Side-chain changes in a nanobody designed against a DUF2007 protein

The target was a DUF2007 domain-containing protein from a Gammaproteobacteria bacterium, and the sequence used may represent just one domain of it.

Target sequence: MFSRIAYSTDIAEFVLMTALLRDHGIEVLDMMRAGHVSIAGVDHGFYVQVPESQMIKARRWLTDSEFSHCVITEKTG

Starting nanobody: QVQLVESGGGLVQAGGSLRLSCAASGSGFSKSSIGWYRQAPGKQRDFLAVISSGGITAYADSVKGRFTISRDNAKNTAYLQMNSLKVEDTAVYYCAANDFISRGNTYWGQGTQVTVSS

Modelled complex:
Amino acid sequence: MFSRIAYSTDIAEFVLMTALLRDHGIEVLDMMRAGHVSIAGVDHGFYVQVPESQMIKARRWLTDSEFSHCVITEKTG
Amino acid sequence: QVQLVESGGGLVQAGGSLRLSCAASGSGFSKSSIGWYRQAPGKQRDFLAVISSGGITAYADSVKGRFTISRDNAKNTAYLQMNSLKVEDTAVYYCAANDFISRGNTYWGQGTQVTVSS
């Protein structure tokens, strides 16, 4: 199961976060289906999604990086 | 505030290589992420590559393996090495600077033309 751990409205910032996490062996949900946001949507951005089993490690890597401002605590529904 | 000027564009044969430069003036280059984009006539601007202030790089799938982004903070310059160029790579190439931490404006260069002939 994948959970949202970070958010950005900028594609460059988003792909940097995914590269950082993947360099540390963290699985990140493929952008092919999750990375595009139509102009009609309320959020015009990108969610970084990782397996629940890797959430704590993934958040730690992002929090210790220049992307700490992107980290979110999303309630699962 | 940062000003960006691209250079190194030109005419090149398919299969060839070019190295683009993105020279920054003003302040803030070392804190910025630098991205490269391109735009062909009548098309939207496409993301190509980005390098963070800390040196992390990422690429669009369309250019992965052919393009390499780098930066030299001592020279306030970022580079895009473009190899194995195709006619489809013909476009105006732009660099952009973002300080994602401060969430400031994106600063764009004026662009450099790259034309790939068969």

The site was largely helical, with a nonpolar patch formed by target Ile11, Ala12, Val15, Leu16, Ala19 and Leu20. It also included the acidic Asp10, Glu13 and Glu66, along with Met32, Phe67 and His69. All structures and outcomes described here were computed, and none was confirmed by experiment. Residues are numbered sequentially along each chain, without an antibody numbering scheme. Every change was made in the binder and judged against the parent sequence, meaning the best design up to that point.

Trial 1 made Gly54Pro in CDR2, where the glycine backbone had formed a hydrogen bond with target Glu66. Predicted binding was essentially unchanged, and the parent sequence was retained. Proline rested against Glu66 but has no amide hydrogen to donate, so the new packing may have offset the lost bond.

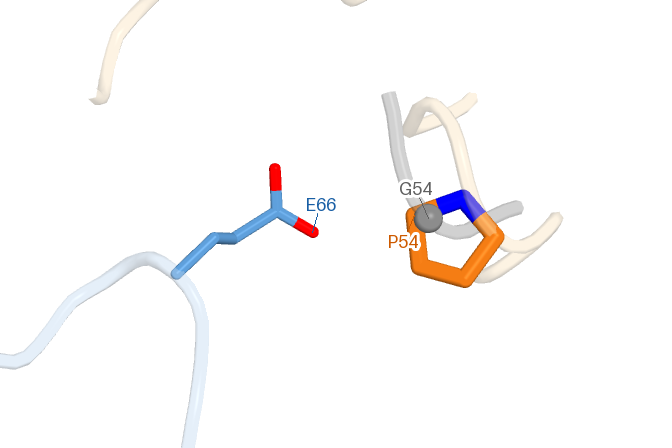
Gly54Pro beside target Glu66, with the old residue in gray, the new one in orange and the target in blue. These views use one predicted model apiece and draw its polar contacts as dashes; a bond that most other predictions lack is treated as absent in the text.

Trial 2, Ser52Pro, replaced a CDR2 serine that touched target Leu16 and hydrogen-bonded to Glu66. The variant was predicted to bind worse and was set aside. Proline kept the Leu16 contact but lost the bond, while binder Ile56 moved from target Leu16 and Leu20 to Asp23. The rigid ring probably distorted the loop.

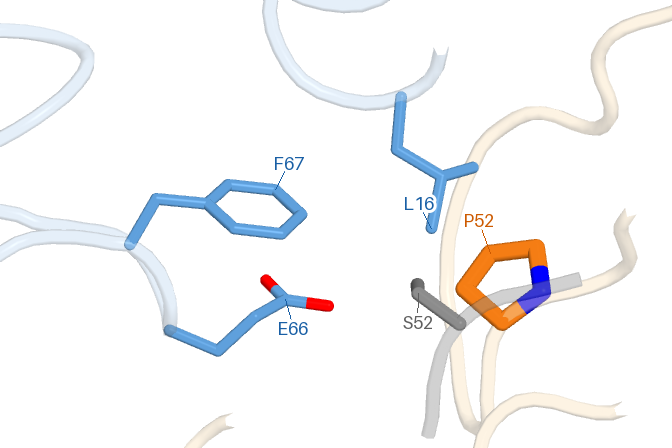
Ser52Pro with target Leu16, Glu66 and Phe67.

Trial 3 tested Phe100Ala in CDR3. The phenylalanine lay against target Asp10, Ala12 and Glu13, and its backbone hydrogen-bonded to His69. Computed binding went down sharply, and the change was dropped. The binder could no longer be placed reliably, suggesting that the large ring had helped anchor it.

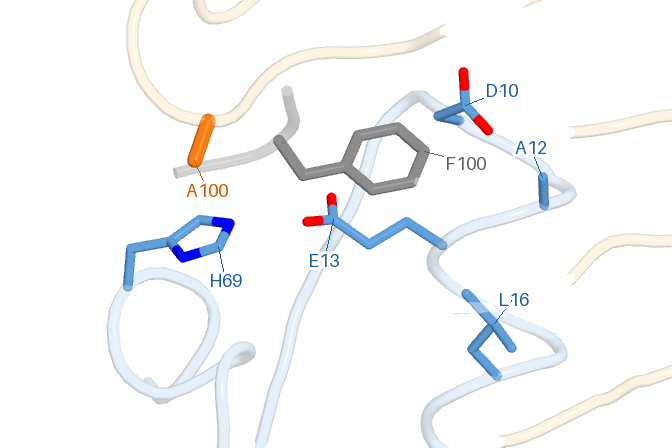
Phe100Ala, overlaid on the parent pose, with target Asp10, Ala12, Glu13 and His69.

Trial 4 combined Ile56Gly/Thr57Trp/Arg103Gln. Binder Ile56 had covered target Leu16 and Leu20, whereas Thr57 only grazed Leu16 and Ala19, and Arg103 only grazed His69. The result was a large predicted loss, so the parent sequence stood. No dependable arrangement of the complex emerged. Removing the nonpolar side chain at position 56 was a plausible cause, although the three effects could not be separated.

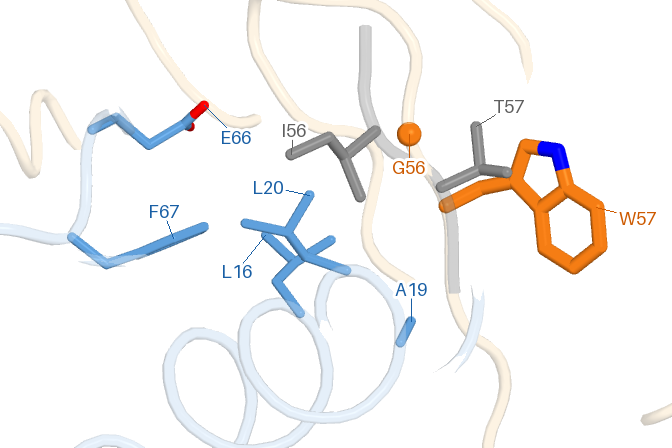
Ile56Gly/Thr57Trp with target Leu16, Ala19 and Leu20.

Trial 5 made Ile56Leu, exchanging the residue over target Leu16 and Leu20 for its isomer. Predicted binding improved, and Leu56 entered the parent sequence. It kept both contacts and added target Ala19. Leucine branches one carbon farther from the backbone, which may have fitted it better to this face of the helix.

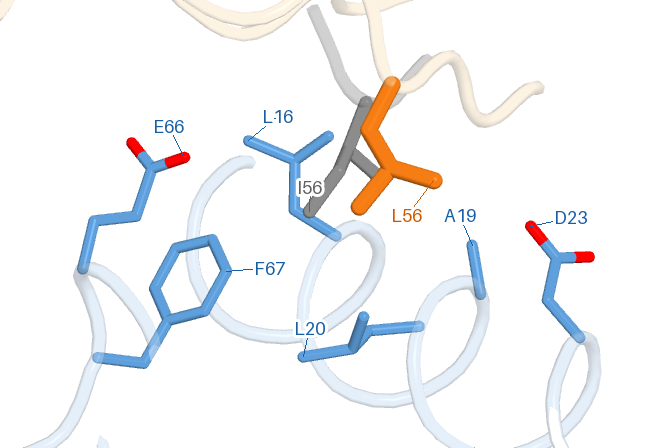
Ile56Leu with target Leu16, Ala19, Leu20 and Asp23.

Trial 6 introduced Val50Ala/Asn98Asp/Phe100Leu. Binder Val50 sat on target Ala12 and Leu16, Asn98 brushed Asp10, and Phe100 engaged Asp10, Ala12, Glu13 and His69. The set was predicted to destabilize the complex greatly and was discarded. Ala50 kept its partners, but Asp98 brought a negative charge close to target Asp10 and Glu13, and Leu100 traded the ring's contacts for Glu66. Binder Ser53 gained hydrogen bonds to target Glu66, while Ile101 lost touch with it and Leu56 left Leu16. Charge repulsion and loss of the ring could both have contributed.

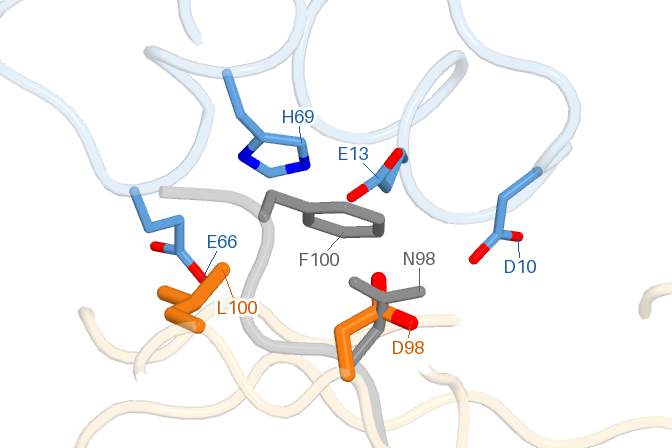
Asn98Asp/Phe100Leu, with the parent binder overlaid on the new pose, near target Asp10, Glu13, Glu66 and His69.

Trial 7, Phe100Tyr, added a hydroxyl to the ring lying on target Asp10, Ala12 and Glu13. This gave a predicted gain and was carried forward. Tyrosine hydrogen-bonded to Asp10 and packed against it and Glu13, although the Ala12 contact and the backbone bond to target His69 were gone. A ring bearing a hydrogen-bond donor appeared to suit this acidic part of the site.

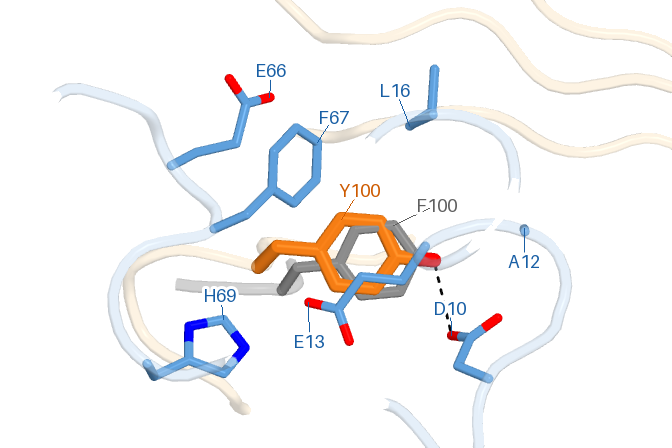
Phe100Tyr with target Asp10, Ala12, Glu13 and His69.

Trial 8 made Ser102Leu at a CDR3 position with no consistent target contact. Computed binding stayed about level, so serine remained. Leucine also found no partner, which probably explained the indifference. A salt bridge appeared between binder Arg103 and target Glu13 without evident benefit.

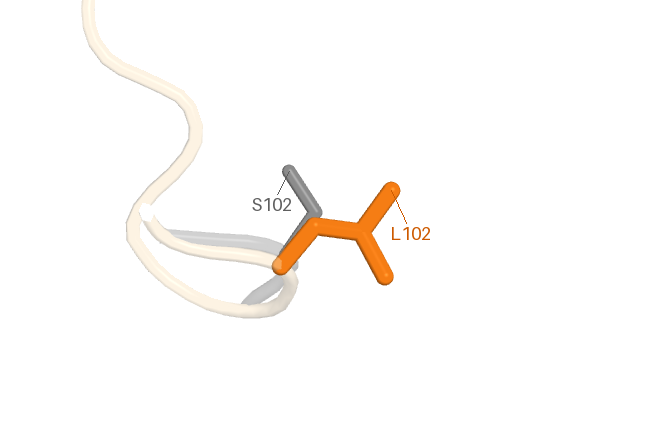
Ser102Leu, with no target residue near enough to be shown.

Trial 9 applied Val50Thr/Ser53Thr/Ala58Val to CDR2. Binder Val50 contacted target Ala12 and Leu16, Ser53 now scarcely reached Glu66, and Ala58 rested on Val15. Predicted binding was greatly reduced, and none of the changes was kept. The contacts did not explain this: all of them persisted, Val58 added target Leu16, and Tyr100 added target Phe67. A hydroxyl on the nonpolar patch or crowding at position 58 remained possible causes.

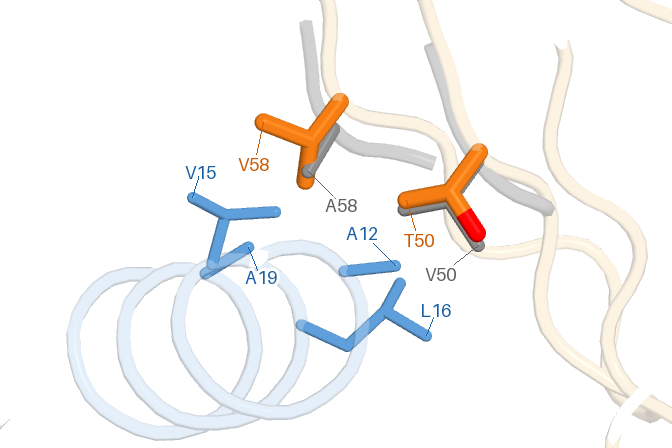
Val50Thr/Ala58Val with target Ala12, Val15, Leu16 and Ala19.

Trial 10 tested Val50Tyr/Leu56Asp/Tyr100Gly. Between them, binder Val50 and Leu56 covered target Ala12, Leu16, Ala19 and Leu20, while Tyr100 engaged Asp10 and Glu13. The variant was predicted to bind far worse and was rejected. Its position on the target was too uncertain to interpret. Extra bulk at 50, a charge against nonpolar surface at 56 and the missing ring at 100 could each have been responsible.

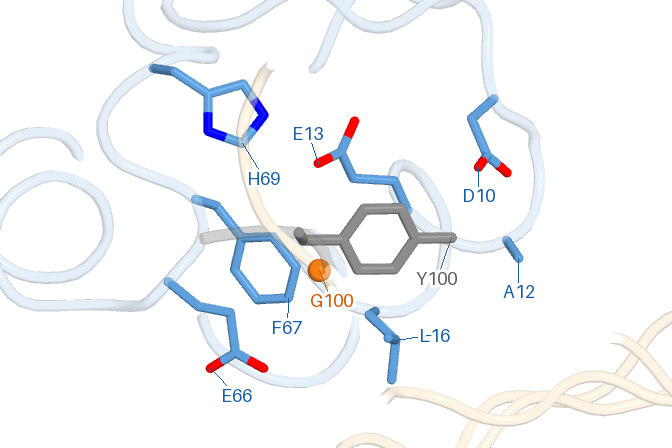
Tyr100Gly, overlaid on the parent pose, with target Asp10, Glu13, Leu16 and Phe67.

Trial 11 made Asn98Arg, where the asparagine had only a glancing contact with target Asp10. Predicted binding was about the same, and the change was not adopted. Arginine formed a salt bridge with Asp10, but the cost of shedding water and ordering a long side chain may have cancelled the attraction.

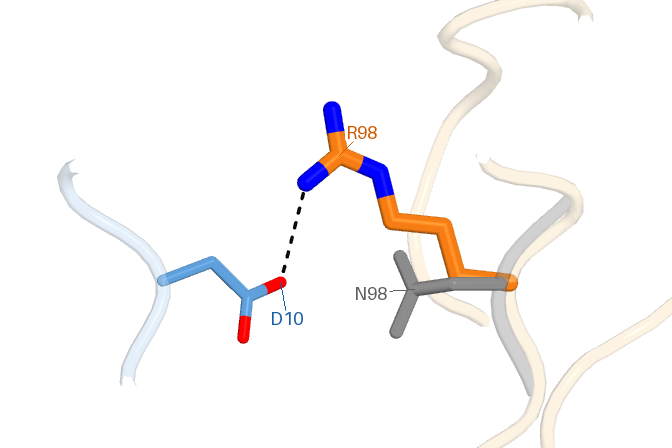
Asn98Arg beside target Asp10.

Trial 12 combined Ser52Asn/Asn98Thr/Ile101Ala. By now binder Ser52 touched target Leu16 without bonding to Glu66, Asn98 skimmed Asp10, and Ile101 leaned on Glu66. Computed binding went up, and all three changes joined the parent sequence. Asn52 kept the Leu16 contact and hydrogen-bonded to Glu66, Ala101 still touched Glu66, and Thr98 had no regular partner. Binder Tyr100 also reached target Leu16 and Phe67. The new bond and wider ring contact were likely contributors, but no single change could be credited.

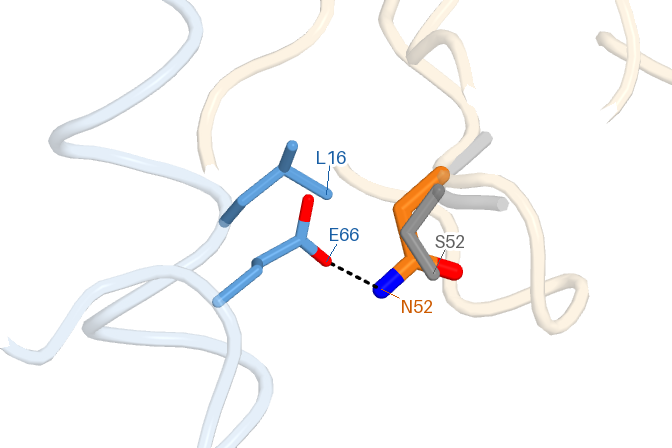
Ser52Asn with target Leu16 and Glu66.

Trial 13 made Ala58Gly/Ala101Ser/Arg103Asn, at residues touching target Val15, Glu66 and His69, respectively. There was no clear predicted gain or loss, and the parent sequence stood. Gly58 hardly reached Val15, Ser101 stayed on Glu66, and Asn103 had no lasting contact. Binder Val50 picked up target Val15, perhaps compensating in part.

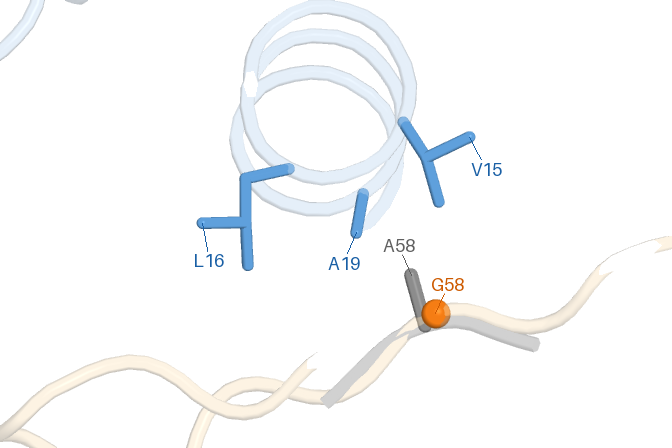
Ala58Gly with target Val15, Leu16 and Ala19.

Trial 14, Thr57Ile, altered a residue in marginal contact with target Ala19. Computed binding held steady, and threonine was retained. Isoleucine was equally peripheral, so its added nonpolar surface probably went unused. Elsewhere, binder Tyr100 gained a contact with target Glu66.

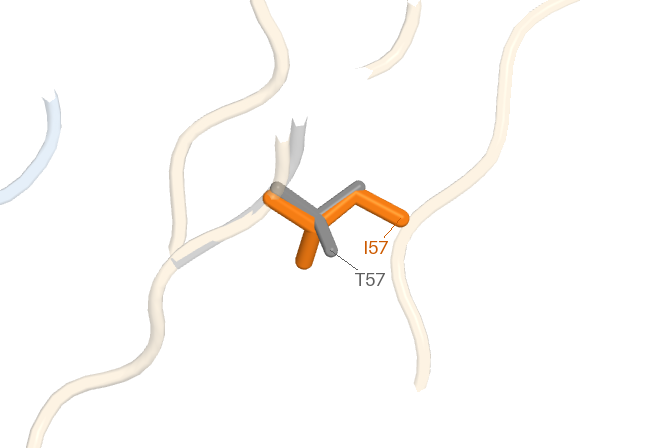
Thr57Ile, with no target residue close enough to be drawn.

Trial 15 introduced Thr57Glu/Tyr100Trp/Ala101Gly. Binder Thr57 grazed target Ala19, Tyr100 bonded to Asp10 and also lay against Glu13, Leu16 and Phe67, and Ala101 touched Glu66. Predicted binding was reduced, and the set was dropped. Tryptophan kept the tyrosine's interactions and added target Ala12, Glu57 stayed peripheral, and Gly101 nearly lost Glu66. Binder Ala58 gained target Leu16. These contacts gave no clear cause, though a looser CDR3, a bulkier ring or added negative charge near an acidic target might have mattered.

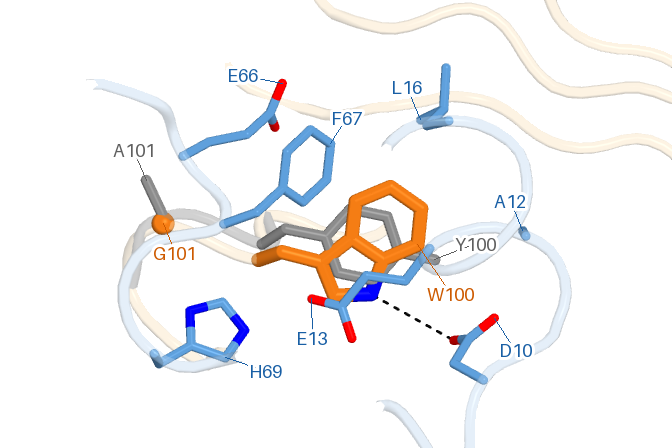
Tyr100Trp/Ala101Gly with target Asp10, Ala12, Glu13, Leu16, Glu66 and Phe67.

Trial 16 made Asn52His, replacing the residue that touched target Leu16 and hydrogen-bonded to Glu66. The change was predicted to destabilize the complex, so asparagine stayed. Histidine touched both residues without forming the bond, and binder Leu56 lost target Leu16. As with proline, the loss seemed to reflect both a missing bond and disturbed packing nearby.

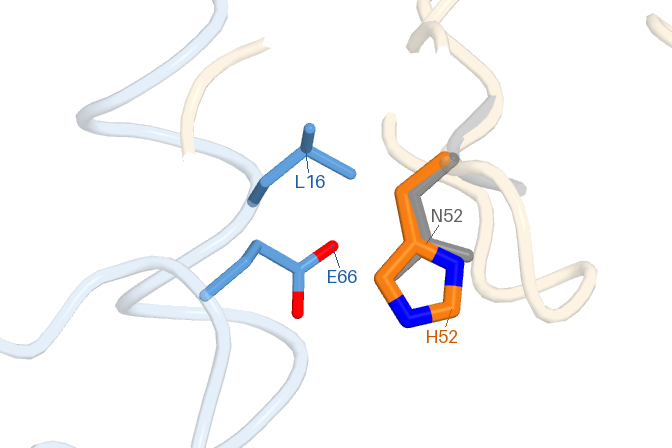
Asn52His with target Leu16 and Glu66.

Trial 17 tested Val50Ala alone, shortening the side chain on target Ala12 and Leu16. Predicted binding was little altered, and valine was kept. Alanine contacted only Leu16, binder Tyr100 lost that residue, and binder Ser33 gained a hydrogen bond to target Glu66, possibly balancing the losses. This tolerance suggested that the other two changes drove the loss in trial 6, although the parent sequence differed.

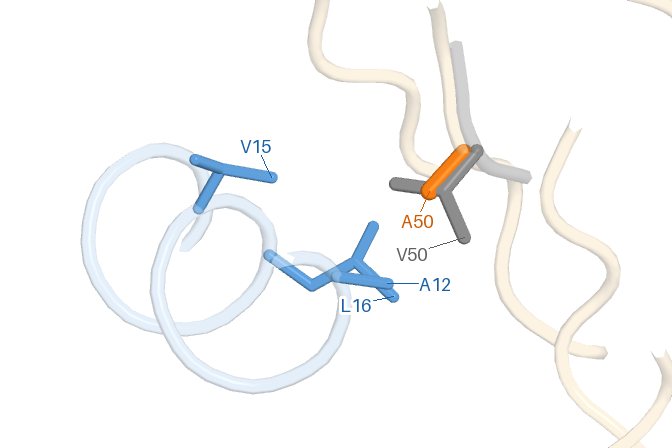
Val50Ala with target Ala12, Val15 and Leu16.

The best design came from trial 12 and carried Ser52Asn/Ile56Leu/Asn98Thr/Phe100Tyr/Ile101Ala. It was predicted to bind far better than the starting nanobody, and its interface was modelled with confidence.

Final sequence: QVQLVESGGGLVQAGGSLRLSCAASGSGFSKSSIGWYRQAPGKQRDFLAVINSGGLTAYADSVKGRFTISRDNAKNTAYLQMNSLKVEDTAVYYCAATDYASRGNTYWGQGTQVTVSS

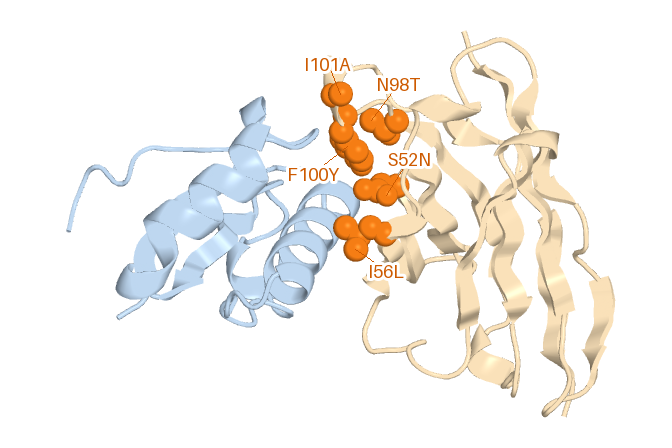
The final complex, with the target in pale blue, the binder in pale orange and the side chains that differ from the start as orange spheres.

Overall, the predictions favored a binder that covered the target's nonpolar helix face and offered hydrogen bonds to the acids beside it. The clearest preferences were leucine at binder position 56, over target Leu16, Ala19 and Leu20, and tyrosine at 100, bonded to target Asp10. Position 52 appeared to suit a compact polar side chain able to bond to target Glu66. Binder Val50, Ala58 and the unvaried framework residue Phe47 completed the nonpolar cover, while Ala101 and Arg103 made contacts that seemed less essential.

The predictions argued against alanine at 100 and against proline or histidine at 52. With less certainty, because the changes came in groups, they also disfavored glycine or aspartate at 56, leucine or glycine at 100, an acid at 98, and polar or bulkier residues at 50 and 58. Neither new salt bridges nor larger nonpolar side chains at the peripheral positions 57 and 102 brought a predicted gain.